The target was a DUF4251 domain-containing protein from a Saprospiraceae bacterium.

Target sequence: MRGIRYLSALWIVLVLTGCSQTSSSGDTGDVPVDLPALLNTIYRGNKSRTVTKTLHYSGQSPETQTIDSADFHQDLKFLESFALNDRSFADQFQQTGTHPARYQAKSKKPYVRSVTIWPGGTEIPDSVHITYAMHQITGTRHMELILKPAGSFRLRVREDNRIQKNLDFEVKEVWTP

Starting minibinder sequence: MRRRRREERILRRLLNIARKIAEESGSRRLKRVAKFIEPFLNFGVPELAVQDLIEFLLIYEEERRRR

The two are predicted to dock like this:
Amino acid sequence: MRGIRYLSALWIVLVLTGCSQTSSSGDTGDVPVDLPALLNTIYRGNKSRTVTKTLHYSGQSPETQTIDSADFHQDLKFLESFALNDRSFADQFQQTGTHPARYQAKSKKPYVRSVTIWPGGTEIPDSVHITYAMHQITGTRHMELILKPAGSFRLRVREDNRIQKNLDFEVKEVWTP
Amino acid sequence: MRRRRREERILRRLLNIARKIAEESGSRRLKRVAKFIEPFLNFGVPELAVQDLIEFLLIYEEERRRR
Repeated sequence: MRGIRYLSALWIVLVLTGCSQTSSSGDTGDVPVDLPALLNTIYRGNKSRTVTKTLHYSGQSPETQTIDSADFHQDLKFLESFALNDRSFADQFQQTGTHPARYQAKSKKPYVRSVTIWPGGTEIPDSVHITYAMHQITGTRHMELILKPAGSFRLRVREDNRIQKNLDFEVKEVWTP
Repeated sequence: MRRRRREERILRRLLNIARKIAEESGSRRLKRVAKFIEPFLNFGVPELAVQDLIEFLLIYEEERRRR
């Protein structure tokens, strides 16, 4: 019965082809980094550590303090505000490099301008760099996040301001020196 | 961290009002700006929180006039 074998093979091929054509949505779960999940992993693994926080306005002395677990959590939750839009990432970004993985916005529409990911030996990257530009009525805001899951983040915010003095400051938090 | 408790309380009240307006309006622009106000207060950078409240009001007025 050679026809039965061909029907079984054809059926398997059709199923595999169908699954390929209905690829898991490119606009959901296709972001190169799930920033909320990563930040939650960082918090859960480090919430009992001593965390130092440095706020540094350009032209002023940096100000360093230790922060408690609740403040650490709150600051990591804020970084979720820079999460990639998973519904439109593939349409809005072009990969421009692989080692490290680099993604560049195709147009000025998304606030995220670039994403660079240095992979680690695990599912957790060694480093994630995200740059942002927000054009507002009151000015233009540039932000740079450098997240090293093993030990620190640095967030720089620069504001080219139309209504007050320009601002340039950095927040750095360290949980593993 | 530099913090003035009276100014912070006023800005947090204005933030709560802004959030309610943004949610009721359904405006993506208003929600986006409102996102940054509380975090900048928490980081101890009230100057950007004030600026974002001003941005919020300007967007709100612009969108109100379009209706």

All structures and binding effects described here were computed, not measured.

Variant 1, L48K and Q51L in the binder's third helix, was predicted to bind more weakly than the starting design, which remained the reference (the best design so far). K48 kept the leucine's packing and formed a salt bridge with target E159, but brought a positive charge close to target R141. L51 could not make the glutamine's hydrogen bonds to target T138, E159, N161 and Q164. Either change may have outweighed the salt bridge.

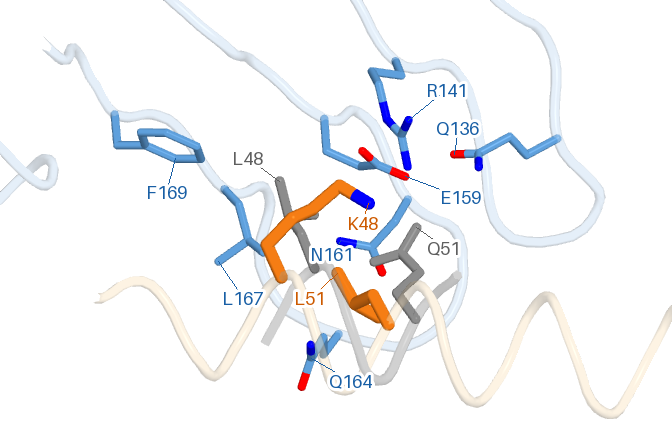
Q51L and L48K near target R141, E159, N161 and Q164, with old side chains gray, new ones orange and target residues blue. In every panel, a dashed line is a polar contact in that particular model; the description keeps to bonds found in a majority of the models.

Variant 2 carried M1D, K35Y, F36I and E55T and was predicted to bind far more weakly. No reliable complex emerged. Binder M1 and K35 had been peripheral, whereas F36, in the second helix, had rested on hydrophobic target residues F78, F82, M134 and M143. Binder E55, in the third, had hydrogen-bonded to the backbone of target I137 and T138. Shortening these two side chains was the likelier cause.

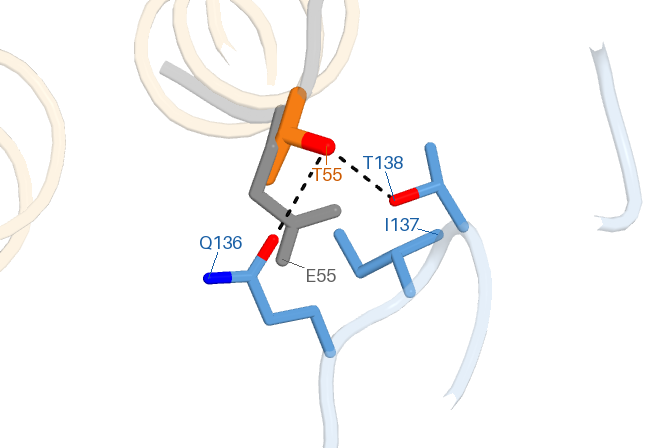
E55T beside target Q136, I137 and T138.

With V33A, F43K, D52G and E55R, variant 3 was predicted to bind much more weakly, and its placement was also uncertain. Binder F43, in the second helix, had packed against target K53, D75, F78, L155 and V171, a largely nonpolar setting for a lysine. D52G removed the salt bridge partner of target R141, and E55R replaced a hydrogen-bond acceptor with a donor.

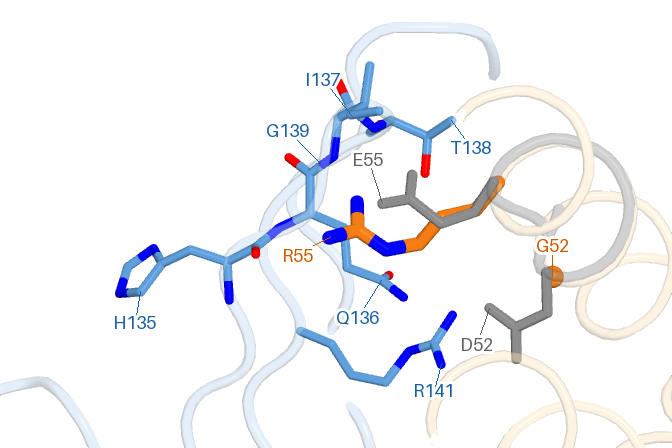
E55R and D52G near target I137, T138 and R141, with the variant overlaid on the earlier pose.

Variant 4 combined R28K, K35D, P39G and E61L, was predicted to bind more tightly, and became the reference. In the second helix, K28 now grazed target S24, S25, G26 and D86, while G39 gave up most of the proline's contact with target F78. D35 and L61 made little or no contact. The binder shifted, bringing its L14 and I17 against target W11, but the contacts did not identify a responsible mutation.

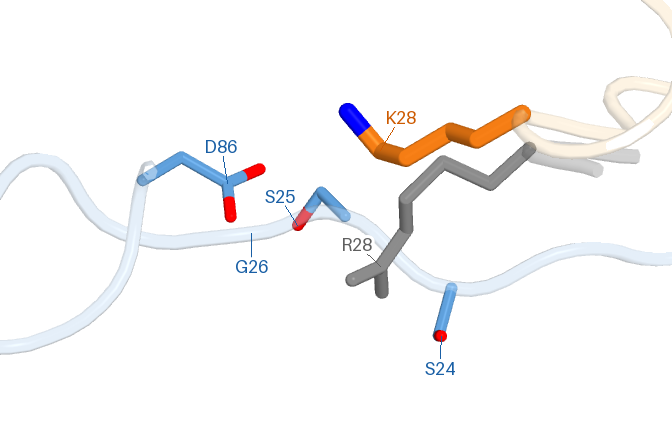
R28K near target S24, S25, G26 and D86, with the old binder overlaid on the new pose.

F43R and E47F, in variant 5, gave a binder predicted to bind far more weakly, with no dependable docking position. Arginine, like the earlier lysine, would put a charge near target F78, L155 and V171. Phenylalanine at the start of the third helix could not keep E47's hydrogen bond to target Y57.

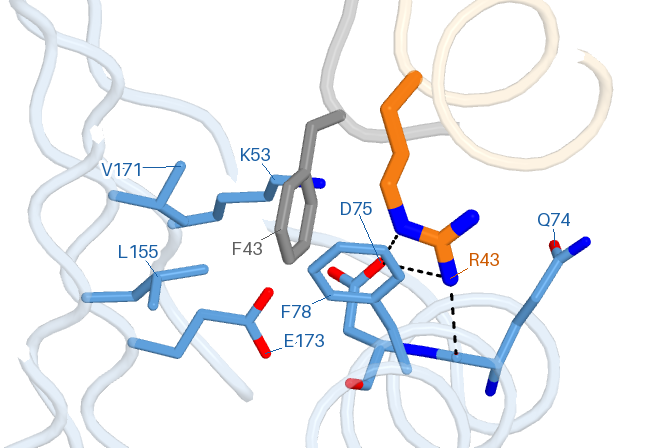
F43R near target K53, D75, F78, L155 and V171.

Variant 6, F43L and I54V, was predicted to bind more tightly and replaced the reference. L43 still packed against target D75, F78 and V171 and, after a shift in pose, gained a backbone hydrogen bond to target K53. This suggested that the site favored a nonpolar side chain but needed no ring. V54 stayed against target T138 and I163. Binder L14 lost its contacts near the target's N terminus, so these appeared dispensable.

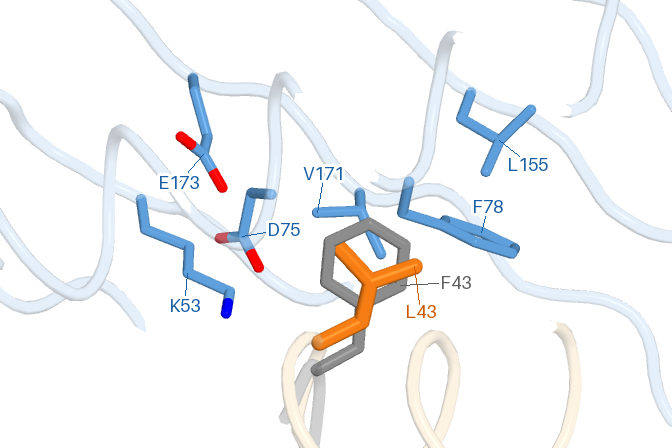
F43L among target K53, D75, F78 and V171.

For variant 7, with I10E, V33T, L48M and Q51R, much weaker binding was predicted. Binder positions 10 and 33 had no lasting contact before or after. In the shifted complex, M48 and R51 had none either, forfeiting L48's packing on target E159, L167 and F169 and Q51's hydrogen bonds. Poor accommodation of the long, charged arginine was one possible cause.

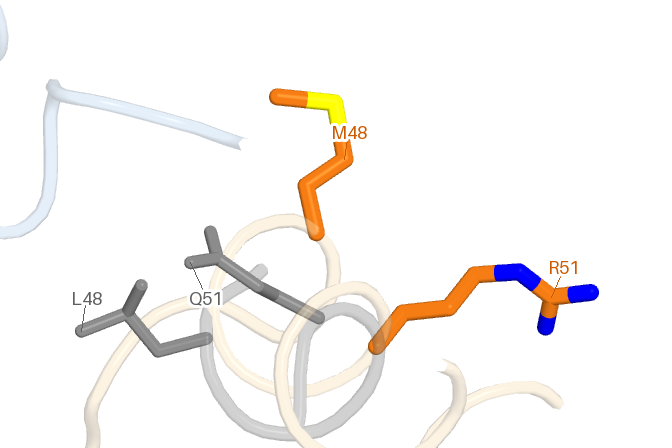
Q51R and L48M, with the old binder overlaid on the new pose and no target residue close enough to be drawn.

Variant 8 introduced D35S, L48I, V54L and E55I and was predicted to bind more weakly. S35 remained marginal, I48 traded target E159 for R141, and L54 lost target T138. I55 touched only target Q136. Losing the glutamate's hydrogen bonds probably mattered, since a hydrocarbon cannot satisfy the backbone of the target's I137–T138 loop.

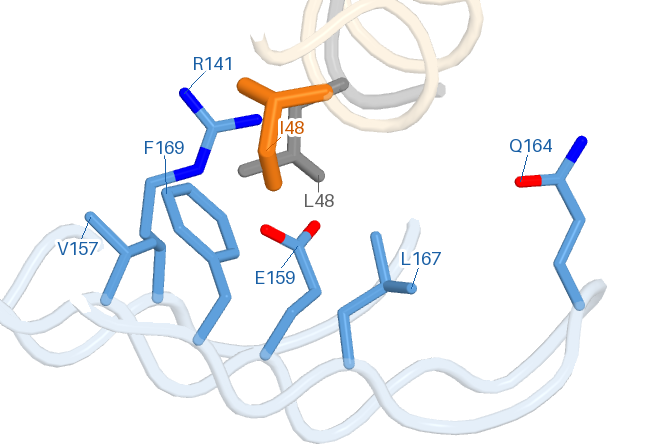
L48I near target R141, E159, L167 and F169.

Weaker binding was predicted for variant 9, which carried M1H, V45L, V54Y and E55F. H1 made no stable contact, and L45, in the binder's loop, exchanged target L55 for V171. Y54 reached target G3 and L7 instead of T138 and I163. F55 lay against target M134 and Q136 without the glutamate's hydrogen bonds. The binder moved and its F36 and F40 lost contacts, so the added bulk may have unsettled it.

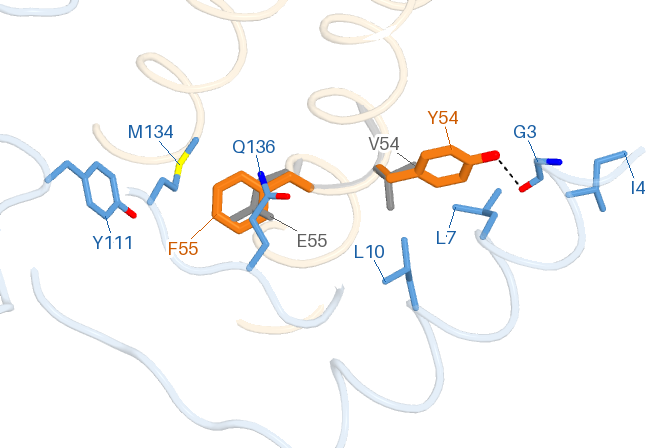
E55F and V54Y near target G3, L7, M134 and Q136, with the old binder overlaid on the new pose.

Variant 10, R32V and E62W, was predicted to bind more weakly. V32, in the second helix, still packed against target Y111, while W62 lost the glutamate's faint contact with target I137. These local changes explained little, although the accompanying shift cost binder Q51 its hydrogen bond to target T138 and binder E47 its backbone bond to target Q164.

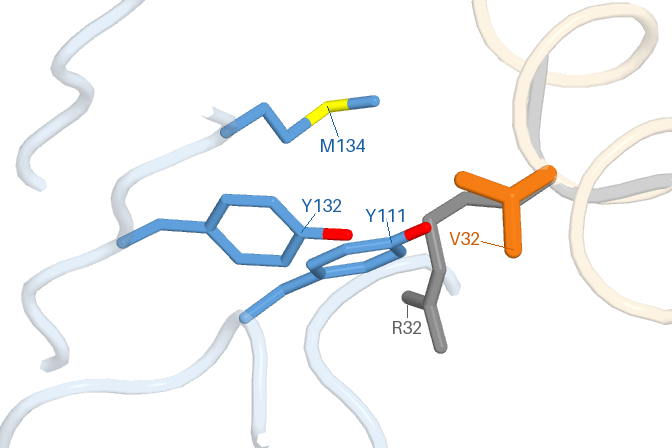
R32V near target Y111, Y132 and M134, with the old binder overlaid on the new pose.

The mutations F36Y, F40L, E55A and E62Y left variant 11 predicted to bind more weakly. Y36 hydrogen-bonded to target R141 but no longer packed on target Y132, M134 and M143, perhaps because its hydroxyl drew the ring away. L40 retained target F78 but lost the phenylalanine's contacts with R141 and F169. A55 was too short for the target loop, and Y62 found no partner.

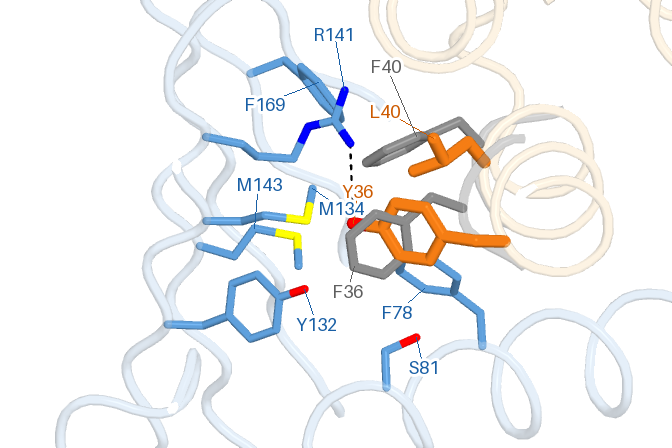
F36Y and F40L near target F78, M134, R141, M143 and F169.

Variant 12, with F36Q, G44A, Q51E and V54E, was predicted to bind far more weakly. Polar Q36 kept only target M134 of the ring's partners, while A44 stayed at the margin. E51 lost the glutamine's hydrogen bonds and sat near target E159, where repulsion was likely. E54 lost contact with the hydrophobic target I163.

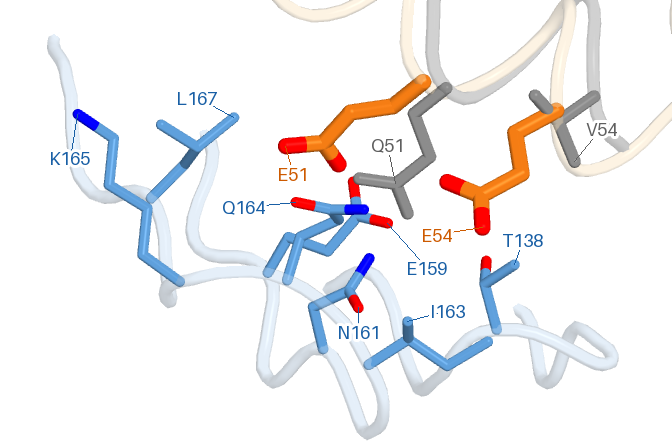
Q51E and V54E near target T138, E159 and I163.

Variant 13 brought together D35G, F40M, E47L and E55F and was predicted to bind much more weakly, in a different pose. M40 touched only target F78, and G35, L47 and F55 had no persistent partners. Removing the hydrogen bonds to target Y57 and the I137–T138 loop together may have left the third helix unanchored.

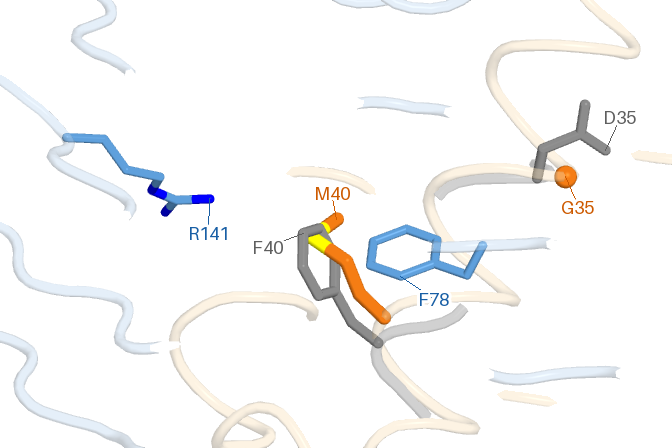
F40M and D35G with target F78 and R141, the old binder overlaid on the new pose.

Variant 14, carrying L48M, Q51Y, L58A and I59V, was predicted to bind more tightly and became the reference. M48 added target R141 to the leucine's contacts. Y51 gave up the glutamine's hydrogen bonds but lay across target E159, N161, Q164, K165 and L167 and bonded to the K165 backbone. Its broad ring and polar tip plausibly suited this mixed surface. A58 still packed on target I137, and V59 remained marginal. L48M had also appeared in variant 7, so methionine alone did not ensure a gain.

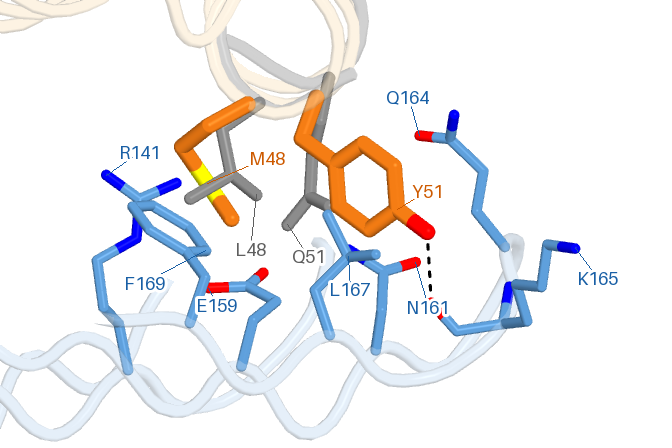
Q51Y and L48M against target R141, E159, N161, K165, L167 and F169.

Variant 15, with R4Y, G44N, M48A and V50P, was predicted to bind more weakly. Y4 and N44 made little or no contact. A48 retained only target F169, probably leaving space unfilled beside target R141, E159 and L167. P50 touched target I4 but may have strained the third helix, and binder Y51 lost its packing on target E159.

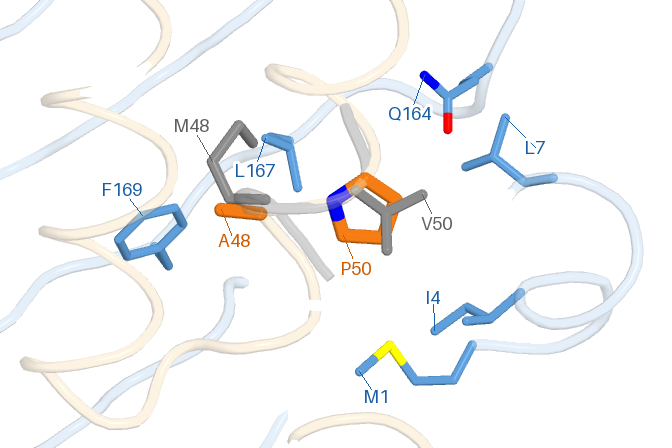
M48A and V50P near target I4, L167 and F169, with the old binder overlaid on the new pose.

The best design overall was variant 14, predicted to bind far more tightly than the starting design, with a confidently modelled interface. It carried R28K, K35D, P39G, F43L, L48M, Q51Y, I54V, L58A, I59V and E61L.

Final sequence: MRRRRREERILRRLLNIARKIAEESGSKRLKRVADFIEGFLNLGVPEMAVYDLVEFLAVYLEERRRR

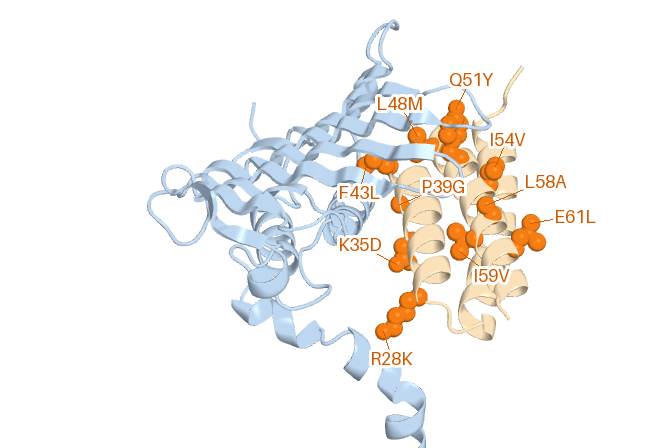
The final complex, with the target pale blue, the binder pale orange and side chains differing from the start as orange spheres.

Because mutations always came in groups, preferences at single positions remained inferences. The predictions favored a hydrophobic core on the binder: phenylalanine at 36 for target F78, F82, M134 and M143, phenylalanine at 40 for target F78 and F169, and leucine at 43 for target F78 and V171. They also favored methionine or leucine at binder position 48, against target L167 and F169, and a neutral hydrogen-bonding residue at 51, with tyrosine in the best design. Acidic binder residues supplied the polar anchors: E47 to target Y57, D52 to target R141, and E55 to the target's I137–T138 backbone. The changes to avoid, by these predictions, were replacing those acids, putting charge at binder positions 43, 48 or 51, losing the phenylalanines at 36 and 40, and shrinking 48 to alanine.